# A nanobody against a Desulfosarcina polyketide cyclase

Let's begin with a glutamate. It sits on a helix of our target, a polyketide cyclase from Desulfosarcina, and the nanobody's CDR2 loop gathers around it, offering backbone hydrogen bonds and side-chain packing. Every structure and effect here comes from a prediction of the complex, with nothing measured in a lab.

The target: MTPFKAERVVRTYTMTVCAPPADVFPLLCPVREYEWIEPWSCDMIFSAGGMAENNAVFKTHFPAQGGQETWIVCRYEKDRAIEFIRLVPDLKVNRLDLSLTAQGGGTVLTWTHTYTGLSEPGNQWIRALTDEAFRSEKAALERMLDHYLKTGTMLKMADLDLETDPYAR

The starting nanobody: QVQLQESGGGLVQAGGSLRLSCAASGYTVKDLINGWYRQAPGKEREFVAAIFPFIFEYYADSVKGRFTISRDNAKNTVYLQMNSLKPEDTAVYYCAAIKEADDPDGYWGQGTQVTVSS

The two are predicted to dock like this:
């Protein structure tokens, strides 16, 4: 019987948005993400202030992530950084680090995910997470966030229309 | 080069089911956001469903609970399972893929007609 060997992948995405960290940081919150991520849904378990804070706990259920995730805020530095540990039991851990740096009148926001498998199915999930897929999802989030910062409104999935290529037929 | 080819449309009675297929080439379906849109005569194109690589699936309210988007990575194909069809679901259905980063445009298929009779 061979002992389990966990696999690890680190993925990083950096976005630049046209608002200062004080305007961006509050949006990186499970309560505020309802305002700019149309499919977002979560169950707040505990937060003394009712929003993101150190040691806040909430749950999400996105089937593509492999099931229900428990999120724990493990670092909270207002306007500079927020970190979450995201656990799917018996599958994987995803440590999400969000860091903000002021740049001119805007923010450089860096998303770093450290995925660790907790089982062979978890290792398989991690191997399937290509850099291309990761970047595609983060780029969609960048569009949603930047749209919200510029307009004060949500970029709806219905407004993600694609241009018709006249030569596609 | 990217091509998307829909199939599976047709005529069906209300309450029936159809499964649409979108065979993709020139990209890997699990690496992009794939979606279905529809356009009825005289109406603007509307969103139906989308599937993200590793975050979520999302549905228009009018189809939620009746339609399911899925993909088969081995066949590089995206599906739309349509159950409990209604006459208002009558439309041309288009599959689409959103390409990100330095490519501003996405990709569209030619569409497949779905007609639901009362």
């Amino acid at each position: 019987m061979t002992p389990f060997k966990a696999e690890r992948v680190v993925r990083t995405y950096t976005m630049t948005v046209c608002a200062p960290p004080a305007d961006v940081f509050p949006l990186l919150c499970p309560v505020r993400e309802y305002e700019w991520i149309e499919p977002w849904s979560c169950d707040m378990i505990f937060s003394a202030g009712g929003m993101a804070e150190n040691n806040a706990v909430f749950k999400t259920h996105f089937p593509a992530q492999g099931g229900q995730e428990t999120w724990i805020v493990c670092r909270y530095e207002k306007d500079r950084a927020i970190e979450f540990i995201r656990l799917v039991p018996d599958l994987k851990v995803n440590r999400l680090d969000l860091s903000l740096t002021a740049q001119g009148g805007g923010t450089v926001l860096t998303w770093t995910h450290t995925y660790t498998g907790l089982s062979e199915p978890g290792n398989q999930w991690i191997r399937a997470l290509t850099d291309e897929a990761f970047r595609s999802e983060k780029a969609a989030l960048e569009r949603m966030l930047d749209h919200y910062l510029k307009t004060g409104t949500m970029l709806k999935m219905a407004d993600l229309d694609l241009e018709t290529d006249p030569y596609a037929r | 080069q990217v091509q998307l080819q829909e199939s599976g449309g047709g005529l069906v009675q209300a309450g029936g089911s159809l499964r649409l297929s979108c065979a993709a080439s020139g990209y890997t379906v699990k690496d992009l956001i794939n979606g279905w849109y529809r356009q009825a005569p005289g109406k603007e194109r509307e969103f139906v469903a989308a599937i993200f690589p590793f975050i979520f699936e999302y549905y228009a309210d009018s189809v939620k609970g009746r339609f399911t988007i899925s993909r088969d990575n081995a066949k590089n194909t995206v599906y739309l399972q349509m159950n409990s069809l209604k006459p208002e679901d009558t439309a041309v259905y288009y599959c689409a893929a959103i390409k990100e980063a330095d490519d501003p445009d996405g990709y569209w298929g030619q569409g497949t007609q779905v007609t639901v009779s009362s």

With residues numbered sequentially along each chain, that glutamate is the target's Glu137. Each candidate is made from the best design so far, which we call the reference, and is compared with it.

## CDR2 and the surface around Glu137

We start with P53A and F54L in CDR2, plus I98Q in CDR3, and predicted affinity falls sharply. In the reference, binder Pro53 rests on target Ala133 and Glu137, binder Phe54 lies against target Trp125, Ala128, Leu129 and Ala133, and binder Ile98 meets target Leu160. The candidate has no reliable pose. Lost loop rigidity and lost nonpolar surface are both plausible causes, but we cannot separate them.

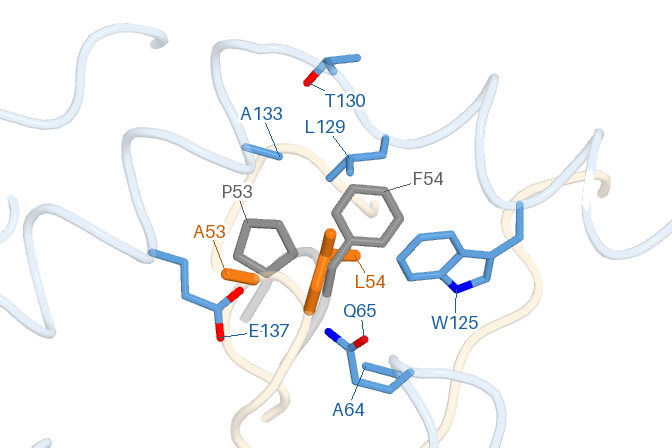
F54L and P53A near target Trp125, Leu129, Ala133 and Glu137, with old side chains gray, new ones orange and target residues blue. These views use one predicted model apiece and draw its polar contacts as dashes; the text counts only contacts that most of the models share.

Next come K30N in CDR1 and F56K and Y58F in CDR2, a set strongly disfavored by the calculation. Binder Lys30 only grazes the target, but Phe56 covers target Pro39 and Phe62, and binder Tyr58 hydrogen-bonds to target Glu38. The mutations bring a charge to a nonpolar patch and remove a bonding hydroxyl. Either could explain why the nanobody's placement becomes uncertain.

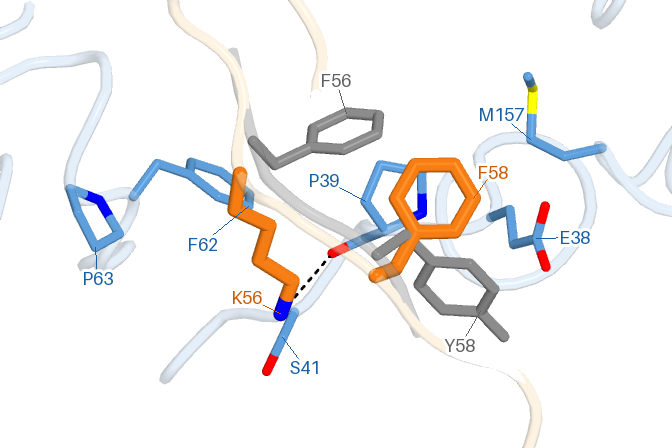
Y58F and F56K beside target Glu38, Pro39, Phe62 and Met157.

F56V, on its own, is predicted to destabilize the complex. Valine is still hydrophobic, but it is probably too short to span target Pro39 and Phe62 as the ring does. No dependable pose emerges to confirm that.

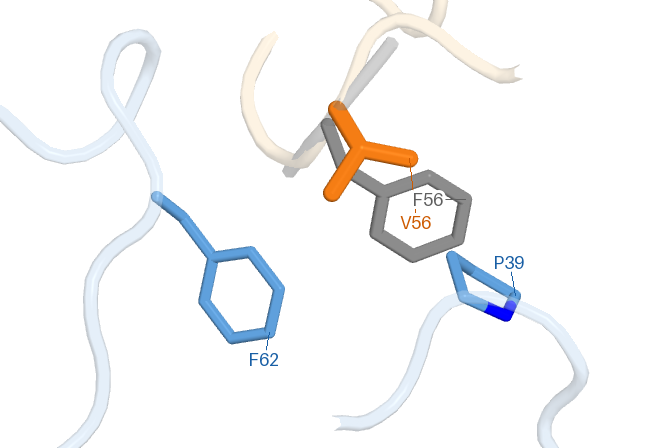
F56V with target Pro39 and Phe62.

With F52L, also in CDR2, computed binding stays level, and we keep the reference. Phenylalanine touches target Glu137 and Met157, while leucine retains only Glu137. Elsewhere, binder Tyr58 loses its hydrogen bond to target Glu38, and the backbone of binder Phe56 gains one to target Glu137. Perhaps these changes offset each other.

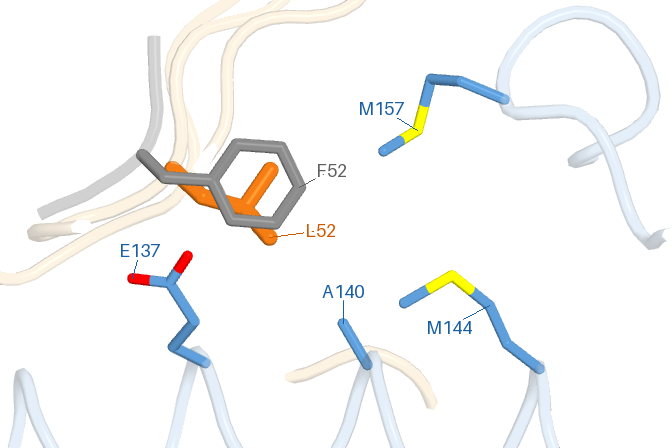
F52L among target Glu137, Ala140, Met144 and Met157.

Now take F54Q and I55K in CDR2 with E100W in CDR3. The predicted effect is strongly negative. Binder Phe54 and Ile55 originally direct backbone hydrogen bonds at target Glu137, while binder Glu100 touches target Ala139. Polar replacements may cost the loop its packing, and tryptophan may crowd the helix, though we have no trustworthy pose to inspect.

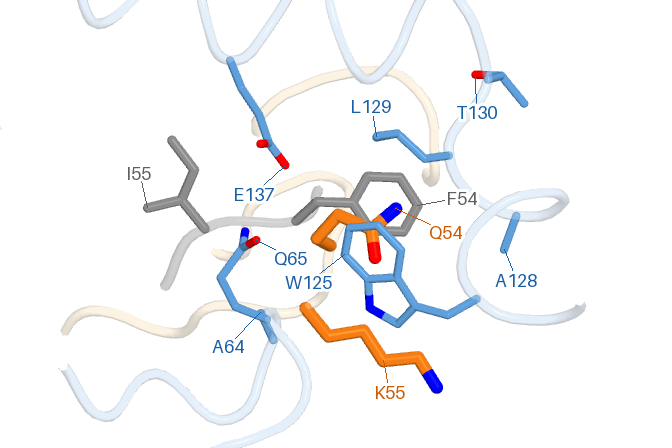
F54Q and I55K near target Gln65, Trp125, Leu129 and Glu137.

## CDR3, CDR1 and the tip of CDR2

A101K, in CDR3, is predicted to stabilize the complex and becomes the reference. Alanine has no lasting contact, whereas lysine reaches target Glu142 and forms a salt bridge, a likely source of the gain. In the binder's framework, Tyr37 also gains a hydrogen bond to the backbone of target Met157, while binder Trp108 leaves target Asp161.

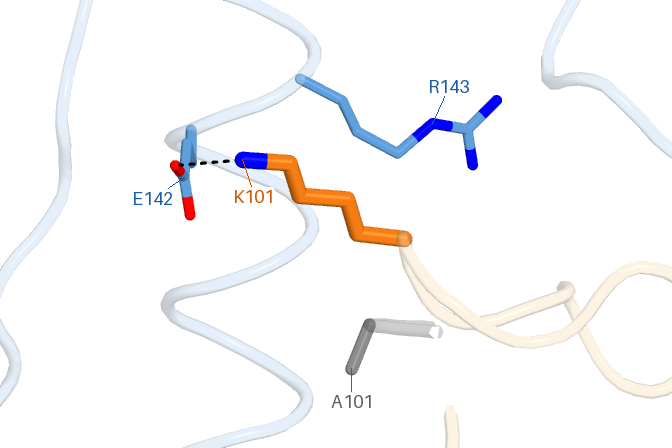
A101K near target Glu142 and Arg143, with the old binder laid onto the new pose.

We then try I55R in CDR2 with A96R and P104R in CDR3, and computed binding goes down steeply. Binder Ile55 fits against target Phe62 and Glu137, while the CDR3 positions merely brush target Leu162 and Glu163. Long, charged arginines may be hard to accommodate, even near acidic residues. The complex is too uncertain to show which matters most.

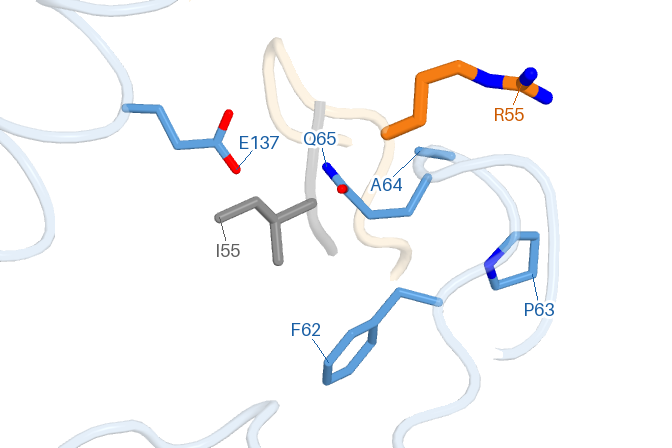
I55R near target Phe62, Gln65 and Glu137, with the variant laid onto the earlier design's pose.

Combine D31N and L32I in CDR1 with I55G, and predicted affinity falls a long way. In the reference, binder Asp31 hydrogen-bonds to target Thr130, and binder Leu32 skims target Ser136. Glycine removes the side chain lying against target Phe62 and may loosen CDR2. Without a credible pose, we cannot assign the loss to one mutation.

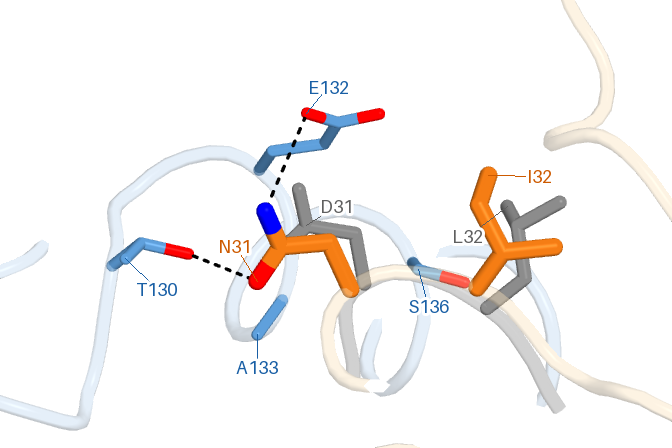
D31N and L32I beside target Thr130, Glu132, Ala133 and Ser136.

What about I55T alone? It is strongly favored by the calculation, and we carry it forward. Threonine keeps the packing against target Phe62 and the backbone hydrogen bond to target Glu137, then adds side-chain hydrogen bonds to target Gln65 and Glu137. It branches like isoleucine but carries a hydroxyl, which appears to suit this partly polar spot.

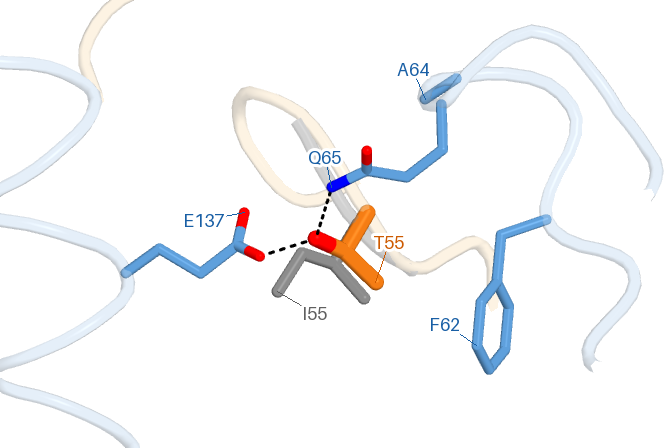
I55T with target Phe62, Ala64, Gln65 and Glu137.

## Along the helix from Glu132 to Met144

Our next candidate changes every binding loop, with L32Y, F52W and P104G. Predicted affinity rises, making it the reference. Where leucine hardly reaches, binder Tyr32 hydrogen-bonds to target Glu132 and lies against Ser136 on the same helix. Binder Trp52 trades target Pro39 and Met157 for Ala140 and Leu141, keeping Glu137 and Met144. Binder Gly104 gives up a glancing contact with target Thr164.

The pose shifts too, and binder Asp105 gains a salt bridge to target Arg143. The larger rings plausibly cover the helix better, but the credit belongs to the whole set.

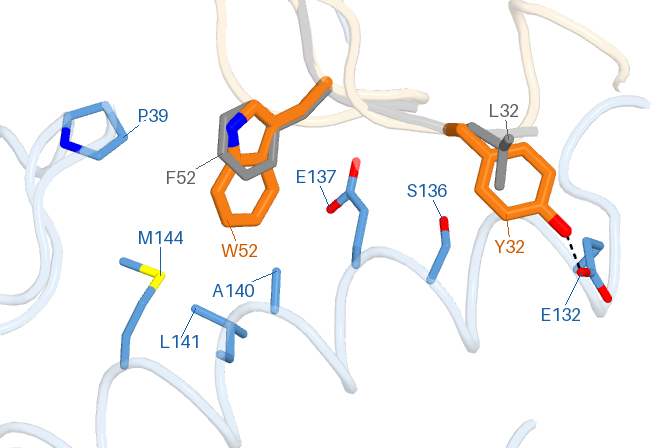
F52W and L32Y with target Glu132, Ser136, Glu137, Ala140, Leu141 and Met144.

For D105N in CDR3, the predicted effect is neutral, so aspartate stays. Asparagine loses both the salt bridge to target Arg143 and the packing against target Leu160. The contacts don't explain why this costs so little, although exposed ion pairs often contribute only modestly.

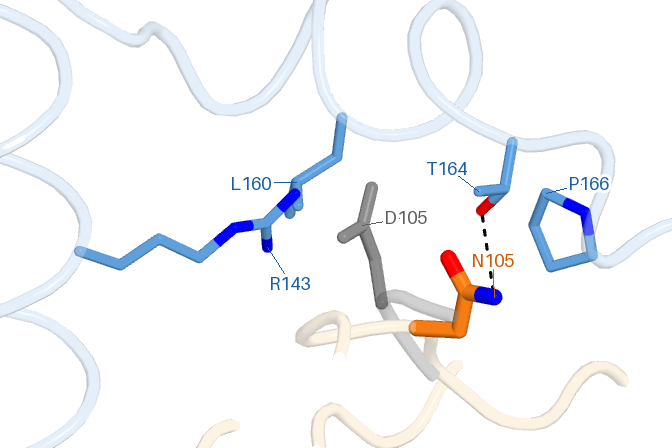
D105N near target Arg143, Leu160, Thr164 and Pro166.

D31K reverses a charge in CDR1, and computed binding goes down. Lysine makes a salt bridge with target Glu132, but gives up aspartate's hydrogen bond to target Thr130 and its contact with target Ala133. Next door, binder Tyr32 loses its packing on the helix. The new charge pair apparently cannot pay for that lost fit.

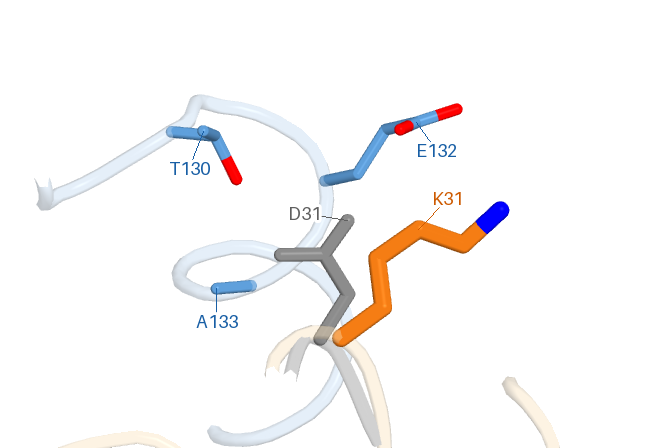
D31K beside target Thr130, Glu132 and Ala133.

Together, D31Y, T55M and G104A are predicted to destabilize the complex greatly. Binder Tyr31 still touches target Thr130 but makes no hydrogen bond there. Binder Met55 keeps only the backbone bond to target Glu137, and binder Ala104 just brushes target Thr164. Losing side-chain hydrogen bonds in both CDR1 and CDR2 is a reasonable explanation.

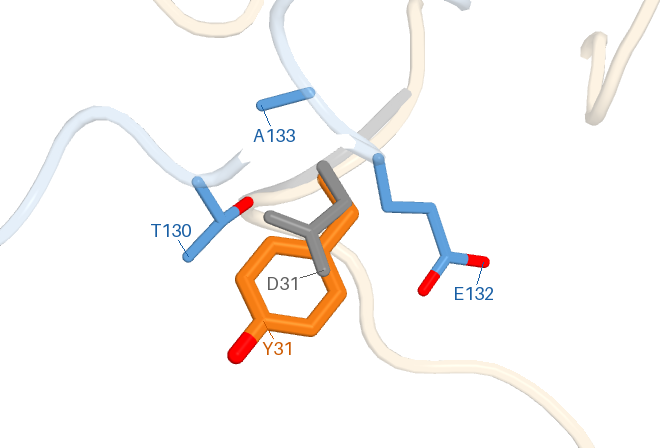
D31Y with target Thr130, Glu132 and Ala133.

## The CDR2 and CDR1 contacts

Within CDR2, we combine W52F, F54I and T55E, which the calculation disfavors. Binder Phe52 no longer reaches target Ala140 or Leu141. Binder Ile54 preserves the backbone bonds and most of the packing, though not with target Ala133. Binder Glu55 still hydrogen-bonds to target Gln65 and gains a salt bridge to target Arg86, but it approaches the like charge of target Glu69 and loses threonine's side-chain bond to target Glu137. Reduced packing and repulsion may both contribute.

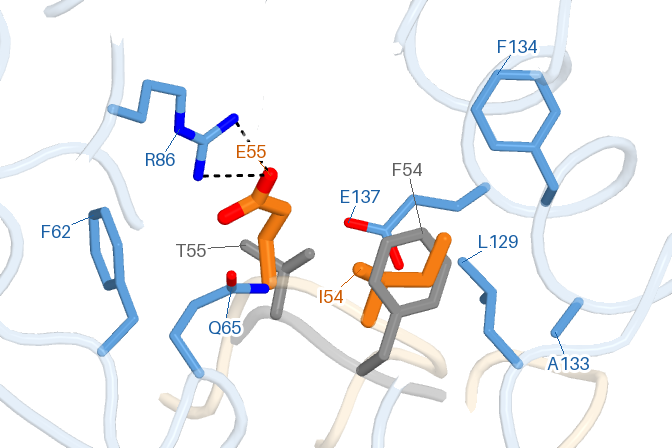
F54I and T55E among target Phe62, Gln65, Arg86, Leu129, Phe134 and Glu137.

With W52L alone, predicted affinity falls. Leucine keeps target Glu137 but loses Ala140, Leu141 and Met144, and the nanobody shifts. Recall that leucine and phenylalanine perform alike in the starting design. Taken together, these results suggest that tryptophan's reach along the helix matters more than simply having an aromatic ring.

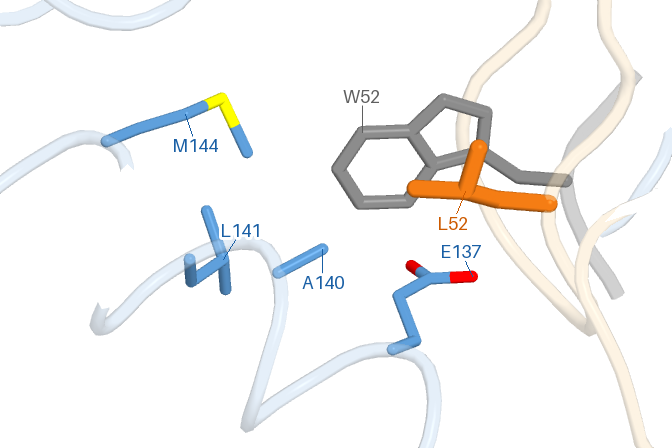
W52L against target Glu137, Ala140, Leu141 and Met144.

D31N by itself leaves computed binding essentially unchanged, and the reference stands. Asparagine preserves aspartate's hydrogen bond to target Thr130 and adds one to target Glu132. Elsewhere, packing around target Met157 rearranges and binder Asp105 loses its salt bridge. Position 31 seems to need a short hydrogen-bonding side chain more than a negative charge.

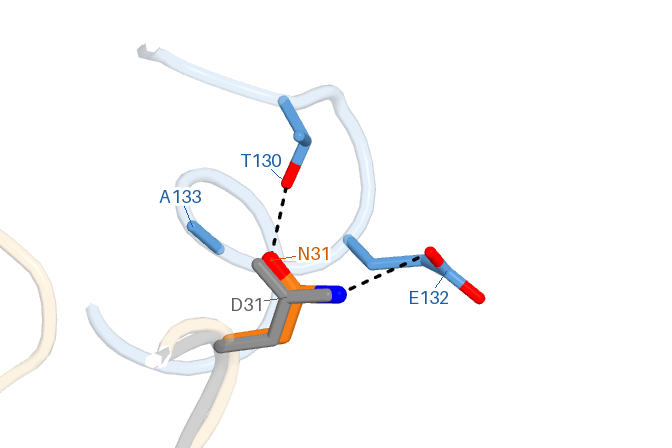
D31N near target Thr130, Glu132 and Ala133.

## The whole interface

The best design overall carries L32Y, F52W, I55T, A101K and P104G. Its predicted binding is far better than that of the starting nanobody, and its interface is modelled with confidence.

The final sequence: QVQLQESGGGLVQAGGSLRLSCAASGYTVKDYINGWYRQAPGKEREFVAAIWPFTFEYYADSVKGRFTISRDNAKNTVYLQMNSLKPEDTAVYYCAAIKEKDDGDGYWGQGTQVTVSS

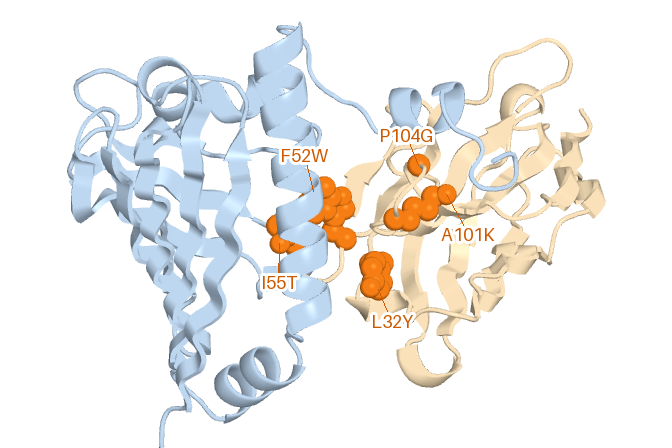
The final complex, with the target pale blue, the binder pale orange and side chains that differ from the start as orange spheres.

So what does this target want? The predictions favor a CDR2 whose backbone at positions 54 and 55 hydrogen-bonds to target Glu137, with a small hydroxyl-bearing threonine at 55 bonding to both that glutamate and target Gln65. Around this polar center, they favor broad nonpolar side chains: tryptophan at binder position 52 along the helix, and phenylalanine at 56 over target Pro39 and Phe62. Binder Pro53, Phe54 and Tyr58 complete the patch, although none is tested alone.

In CDR1, the predictions favor aspartate or asparagine at 31, bonding to target Thr130, and tyrosine at 32 as part of a combined change. In CDR3, they favor lysine at 101, though its salt bridge is not among the final design's steady contacts, and the charge at 105 appears dispensable.

They disfavor shrinking binder Trp52 or Phe56 and placing lysine at 31. Every combination with a long side chain or glycine at 55 also fares worse. On this surface, the predictions favor keeping close packing and well-placed hydrogen bonds over trading them for a new salt bridge.